# Mutating a nanobody against Cadherin-6

The target is a cadherin domain of human Cadherin-6.

Target sequence: SKLAYILQIREDAQINTTIGSVTAQDPDAARNPVKYSVDRHTDMDRIFNIDSGNGSIFTSKLLDRETLLWHNITVIATEINNPKQSSRVPLYIKVLDVNDNAP

Starting nanobody, numbered sequentially along the chain: QVQLQESGGGLVQAGGSLRLSCAASGSSVSTNLNTWYRQAPGKQREWVATMFPEGFTMYASSVEGRFTLSRDNAKNTVYLQMNSLKPEDTAVYYCNLQEGRRLYWGQGTQVTVSS

The two are predicted to dock like this:
């Protein structure tokens, strides 16, 4: 697994656009199956979602115009066979063509 | 309030080097996203590089291998070391700090690379 994941999205992306994936497996840990979710406190507008089985990240809403350069989303991976065990993976999503606010 | 001060721009010959500084006050470079953008005349603003709180760096393909970000937390400053400069690197360079959902911009510093 990585310390953080970095993905990109066009500001004009349609709903249900897949932008990449996250894998929360620890490289030196036992390979316990996990389910993925988004920490909604890090995406309160519910712009992004994740496939609980395979970790694919996709849009659930159109992006808000020119408000952010990056979205900083936390992905939660919870062990299926041990739901008390979870890990948090930072995900940074760069918004392309955002931010014409000033020179 | 959060303020960013860019410095280090100037005129340099192709193949030369410059080091840009972005000194922050009112917020921390160590816990926030810091991004350099540049804008050449008649072009849209172009992403150059980002320093992440975790210490990762990411670069546009046009500058990777030539530009290096670093951070001095004690001085609350991010640096962009620009080596092997080319005329196409000529632009105003802007520092950005993103604190949560808030964006802060510096005034920009001009970099001019002559052939």
């Amino acid at each position: 697994s990585k310390l953080a994941y970095i993905l990109q999205i066009r500001e004009d992306a349609q709903i249900n656009t897949t932008i990449g994936s996250v894998t929360a497996q620890d490289p030196d840990a036992a390979r316990n199956p996990v389910k993925y979710s988004v920490d909604r406190h890090t995406d309160m507008d519910r712009i992004f979602n994740i496939d609980s089985g395979n970790g694919s990240i996709f849009t659930s809403k159109l992006l808000d115009r020119e408000t952010l350069l990056w979205h900083n989303i936390t992905v939660i991976a919870t062990e299926i066979n041990n739901p008390k065990q979870s890990s948090r993976v930072p995900l940074y999503i760069k918004v392309l063509d955002v931010n014409d606010n000033a020179p | 309030q959060v303020q960013l001060q860019e410095s280090g721009g100037g005129l340099v010959q192709a193949g030369g080097s410059l080091r840009l500084s972005c000194a922050a006050s009112g917020s921390s470079v160590s816990t926030n996203l810091n991004t350099w953008y540049r804008q050449a005349p008649g072009k849209q603003r172009e992403w150059v590089a980002t320093m992440f709180p975790e210490g990762f760096t990411m670069y546009a393909s046009s500058v990777e291998g030539r530009f290096t970000l670093s951070r001095d937390n004690a001085k609350n400053t991010v640096y962009l070391q620009m080596n092997s400069l080319k005329p196409e690197d000529t632009a105003v360079y802007y520092c950005n700090l993103q604190e949560g959902r808030r964006l802060y911009w510096g005034q920009g510093t001009q970099v001019t690379v002559s052939s």

All structures and binding outcomes here come from computation, not from experiment.

## Step 1: Q98R and L103E

What do these two CDR3 mutations do to the starting nanobody?

The pair is predicted to be neutral. Arg98 keeps Gln98's hydrogen bond to the backbone of target Trp70, but packs against target Leu68 instead of Trp70. Glu103 retains only Leu68 of the two target leucines, Leu68 and Leu69, that Leu103 touches, and binder Arg101 loses Leu68. The starting design remains the parent, the best so far, on which each step builds.

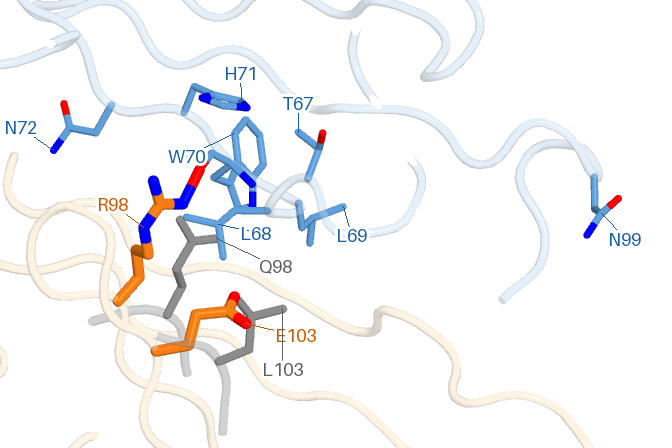
Q98R and L103E near target Leu68, Leu69 and Trp70, with old side chains gray, new ones orange and target residues blue. These views use one predicted model apiece and draw its polar contacts as dashes; a bond that most other predictions lack is treated as absent in the text.

## Step 2: T35D and L103I

How does T35D in CDR1 fare alongside L103I?

The prediction is again neutral, so neither is kept. Thr35 only grazes target Trp70, whereas Asp35 hydrogen-bonds to it, and Ile103 preserves the packing on target Leu68 and Leu69. The cost of stripping water from a carboxylate may offset the new bond.

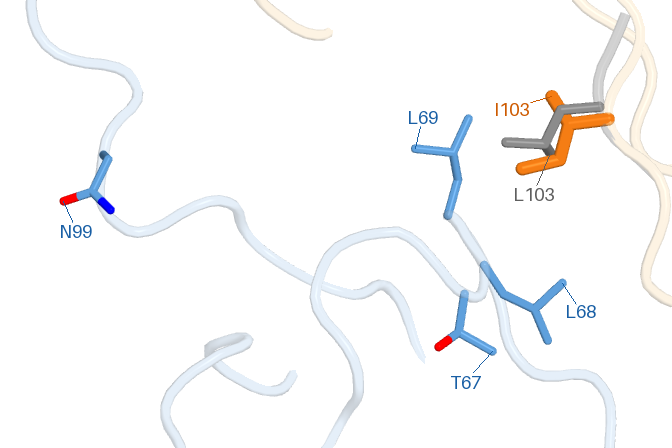
L103I beside target Leu68 and Leu69.

## Step 3: F52Y and L103G

What follows from F52Y in CDR2 together with L103G?

This combination is predicted to be strongly deleterious, and no reliable pose emerges. In the parent, Phe52 lies against target Ile6, Trp70 and Tyr92. A hydroxyl may fit poorly there, while glycine removes the side chain touching target Leu68 and Leu69. Either could be responsible.

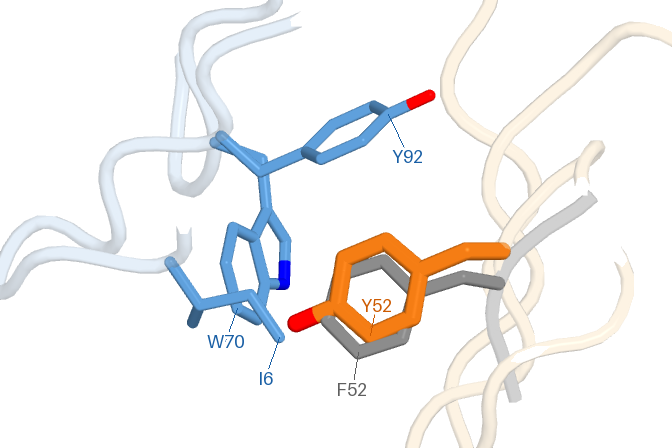
F52Y among target Ile6, Trp70 and Tyr92.

## Step 4: S28D and T31L

What is the effect of this CDR1 pair?

It is predicted to be beneficial, and the variant becomes the parent. Neither position touches the target consistently, before or after, so the contacts do not explain the gain.

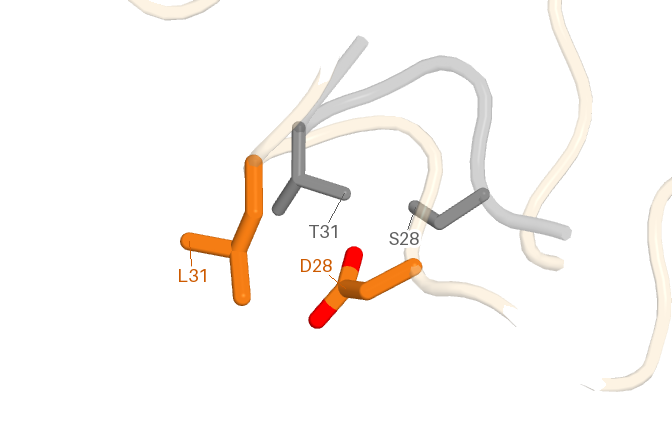
S28D and T31L, with no target residue near enough to draw.

## Step 5: F52Y and G100T

How does F52Y fare when paired with G100T in CDR3?

A strongly deleterious effect is predicted, with no dependable pose. Gly100 has no stable target contact, though threonine could restrict the loop. Tyr52 now features in two large setbacks, suggesting that target Ile6, Trp70 and Tyr92 prefer phenylalanine, but it is never tested alone.

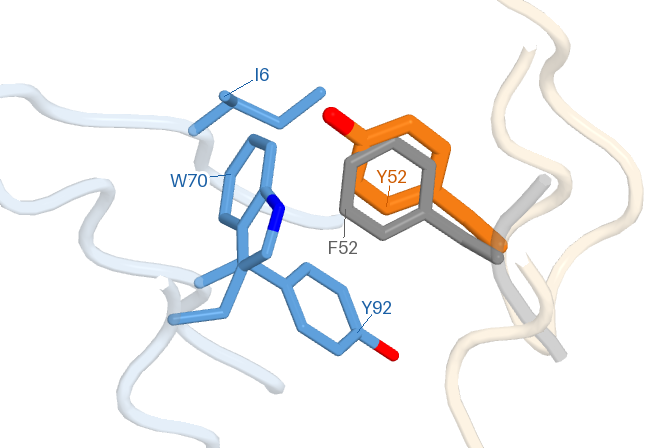
F52Y next to target Ile6, Trp70 and Tyr92.

## Step 6: F52N and G100A

What happens with asparagine at 52 and alanine at 100?

These mutations are predicted to be strongly deleterious, and the complex cannot be modelled confidently. Small, polar asparagine probably cannot replace Phe52's ring against target Ile6, Trp70 and Tyr92. Losing the flexibility of Gly100 may also contribute.

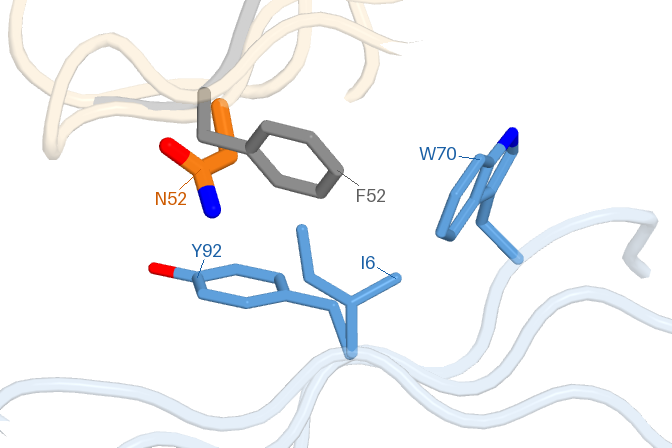
F52N facing target Ile6, Trp70 and Tyr92.

## Step 7: T50A and F56H

How does the parent respond to these CDR2 mutations?

The predicted effect is strongly deleterious. Ala50 loses Thr50's hydrogen bond and packing with target Trp70. Phe56 rests on target Leu3 and Ala4, but the more polar His56 merely brushes Tyr92. The pose shifts: binder Trp47 gains target Trp70, while binder Leu33 and Glu54 lose their packing on Tyr92, and Arg101 its packing on Leu68.

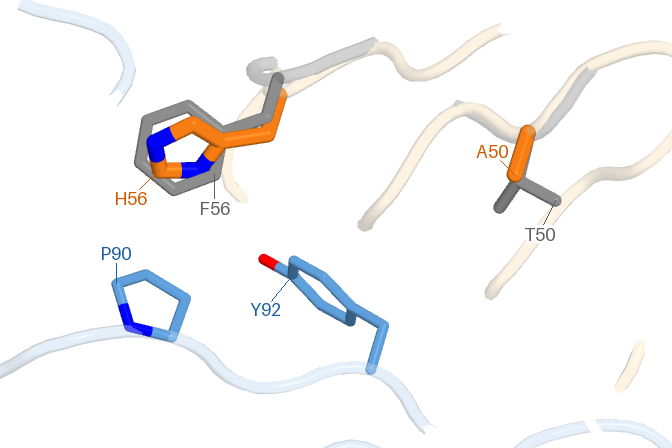
F56H and T50A near target Pro90 and Tyr92, with the old binder laid onto the new pose.

## Step 8: T35E and Q98I

What comes of combining T35E with Q98I?

Together they are predicted to be strongly deleterious, leaving no trustworthy pose. Isoleucine's side chain cannot replace Gln98's hydrogen bond to the backbone of target Trp70. Glu35 brings a long, charged group where threonine only skims target Leu69 and Trp70, and may crowd them.

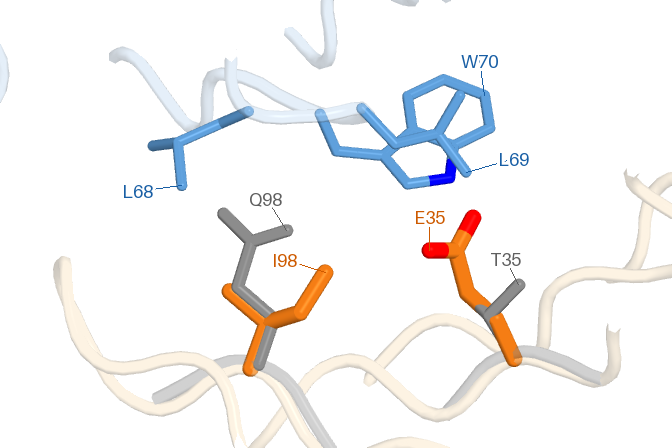
Q98I and T35E near target Leu68, Leu69 and Trp70, with the variant laid onto the parent's pose.

## Step 9: L33K and E54R

What do lysine in CDR1 and arginine in CDR2 do?

This step is predicted to be strongly deleterious, and the pose becomes uncertain. Leu33 packs against target Trp70 and Tyr92, while Glu54 both touches and hydrogen-bonds to Tyr92. Charging the first position and reversing the charge of the second plausibly disrupts the hold on these rings.

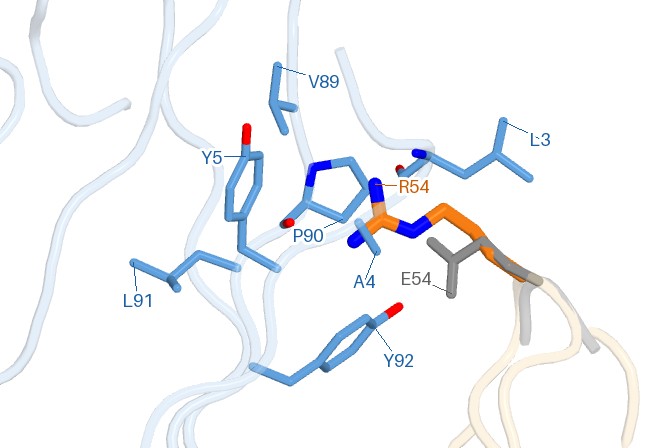
E54R near target Leu3, Ala4, Pro90 and Tyr92, with the variant laid onto the parent's pose.

## Step 10: F52L and E54K

How do leucine at 52 and lysine at 54 compare with the parent?

They are predicted to be strongly deleterious. Leu52 still reaches target Ile6, Trp70 and Tyr92, but Lys54 gives up Glu54's hydrogen bond and packing with Tyr92. That loss is a likely cause, although leucine may also fill the site less well than phenylalanine.

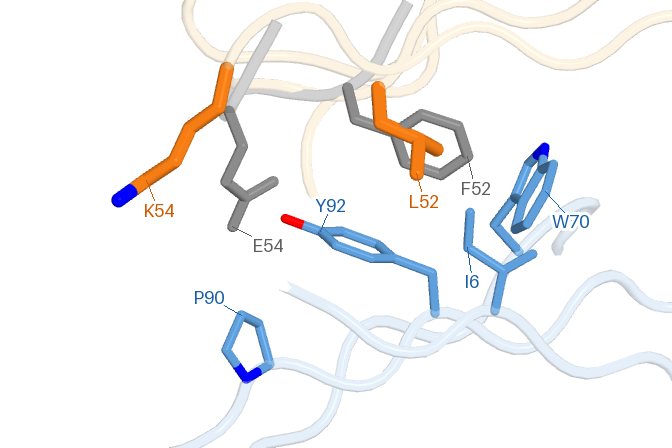
F52L and E54K beside target Ile6, Trp70, Pro90 and Tyr92.

## Step 11: M58I and R101Y

What results from M58I in CDR2 with R101Y in CDR3?

The pair is predicted to be deleterious. Ile58 keeps methionine's contacts with target Ile6 and Trp70. Tyr101 still touches target Leu68 but cannot form Arg101's salt bridge with target Asp45, which probably accounts for the decline.

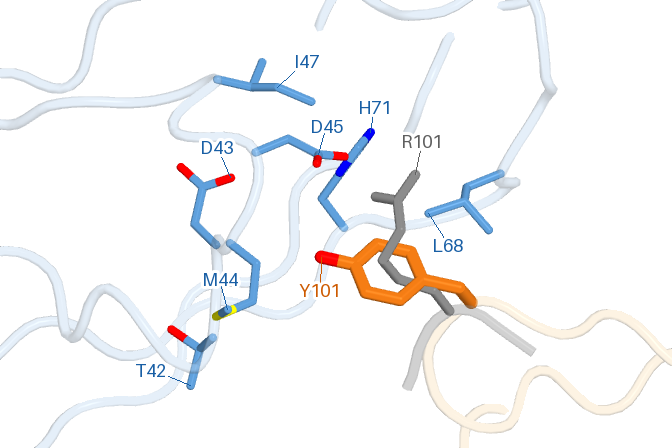
R101Y near target Asp45 and Leu68.

## Step 12: T50W and M58V

How does CDR2 respond to tryptophan at 50 and valine at 58?

The outcome is predicted to be strongly deleterious, with no convincing pose. Tryptophan may be too bulky for the space where Thr50 hydrogen-bonds to target Trp70. Valine also shortens the side chain that meets target Ile6 and Trp70.

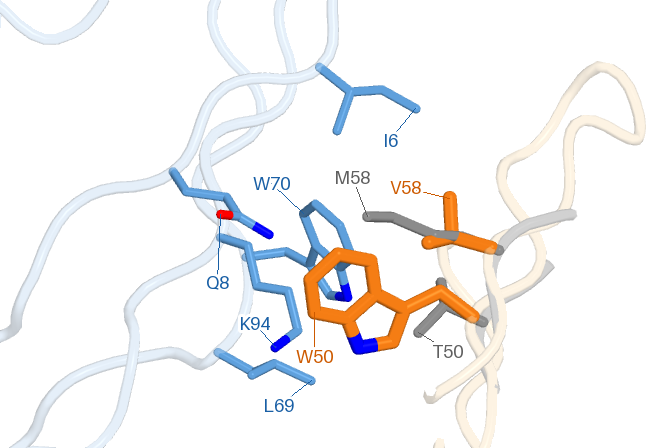
T50W and M58V near target Ile6, Leu69 and Trp70, with the variant laid onto the parent's pose.

## Step 13: L33F and F56Y

What is the effect of this pair of aromatic replacements?

It is predicted to be strongly deleterious. Phe33 keeps target Trp70 and Tyr92 and adds Asn72, while Tyr56 trades target Leu3 and Ala4 for Ile6. Binder Pro53 loses Tyr92, but binder Gln44, Asn96 and Gln98 gain target Asn99, Leu69 and Leu68, respectively. These contacts do not readily explain so large a decline.

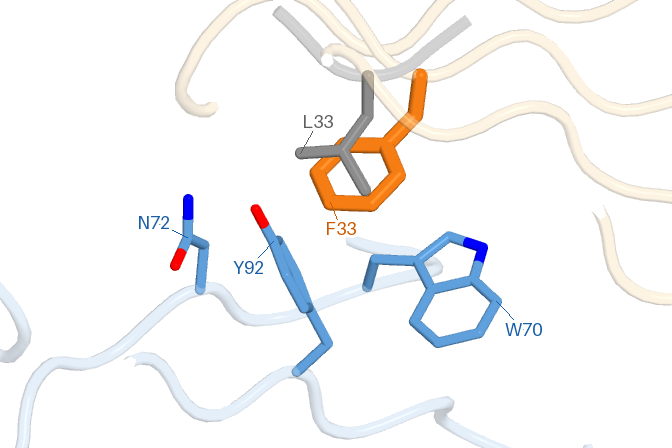
L33F against target Trp70, Asn72 and Tyr92.

## Step 14: M58E and L103Q

What happens when positions 58 and 103 both become polar?

The mutations are predicted to be beneficial, and both are carried forward. Glu58 keeps target Ile6 but loses Trp70. Gln103 touches target Leu68, as the parent's leucine does, and binder Gln98 gains Leu68. These positions may suit side chains with a nonpolar stem and a water-facing tip, though the contacts show no clear cause.

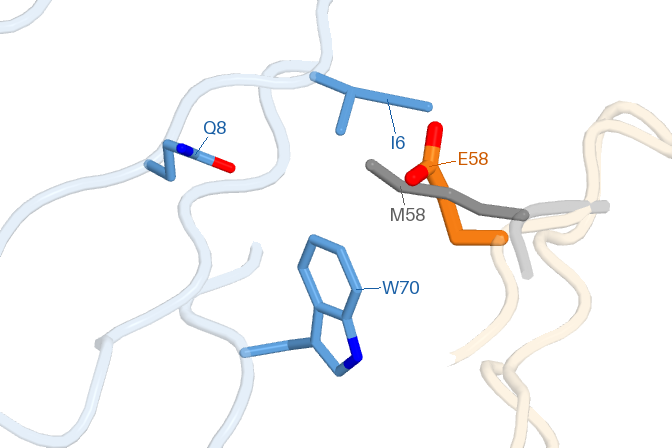
M58E near target Ile6, Gln8 and Trp70.

## Step 15: F56L and R102T

How does F56L in CDR2 fare with R102T in CDR3?

This pair is predicted to be beneficial and gives the next parent. Phe56 touches target Ala4, whereas Leu56 settles on Ile6, and binder Glu54 gains target Pro90. Position 102 has no consistent contact either way. Leucine may fit better than a ring, but its share of the gain is not isolated.

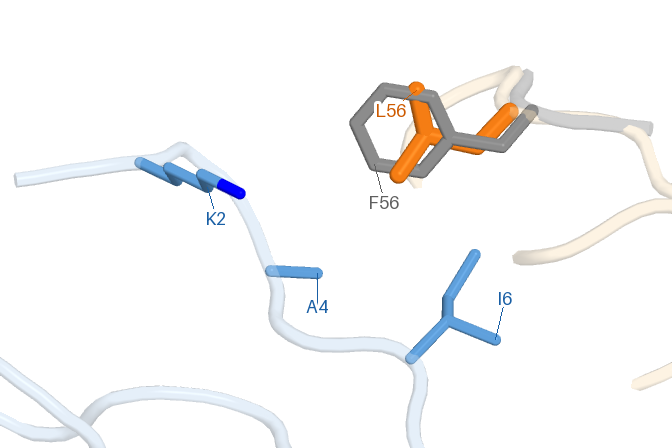
F56L beside target Lys2, Ala4 and Ile6.

## Step 16: T50P and F52R

What do proline at 50 and arginine at 52 do?

They are predicted to be strongly deleterious, and no credible pose remains. Proline lacks the hydroxyl with which Thr50 can bond to target Trp70 and may distort the backbone. Arginine puts a charge where Phe52 meets target Ile6, Trp70 and Tyr92.

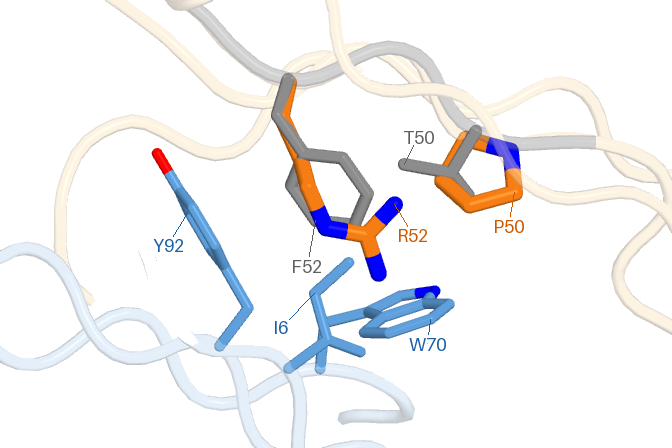
F52R and T50P near target Ile6, Trp70 and Tyr92.

## What this target wants from a binder

The best design comes from step 15 and carries S28D, T31L, F56L, M58E, R102T and L103Q. It is predicted to be far better than the start, with a confidently modelled interface.

Final sequence: QVQLQESGGGLVQAGGSLRLSCAASGSDVSLNLNTWYRQAPGKQREWVATMFPEGLTEYASSVEGRFTLSRDNAKNTVYLQMNSLKPEDTAVYYCNLQEGRTQYWGQGTQVTVSS

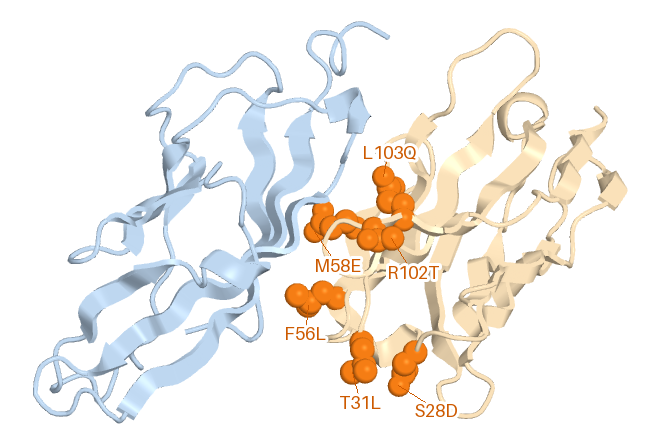
The final complex, with the target pale blue, the binder pale orange and side chains that differ from the start as orange spheres.

The predictions favor nonpolar packing on target Ile6, Trp70 and Tyr92, centred on binder Phe52 and supported by Leu33, Pro53 and Leu56. Framework Tyr37 and Trp47 cover target Leu69. The favored polar anchors are the binder's small Thr50 bonding to Trp70, acidic Glu54 bonding to Tyr92, a donor at 98 for the Trp70 backbone, and positively charged Arg101 pairing with target Asp45. Binder positions 58 and 103 accept long polar side chains, glutamate and glutamine.

Because every step pairs two mutations, single-position lessons remain inferences. With that caution, the predictions favor keeping Thr50 and Phe52, avoiding positive charge at binder positions 33, 52 and 54, and preserving the salt bridge to target Asp45.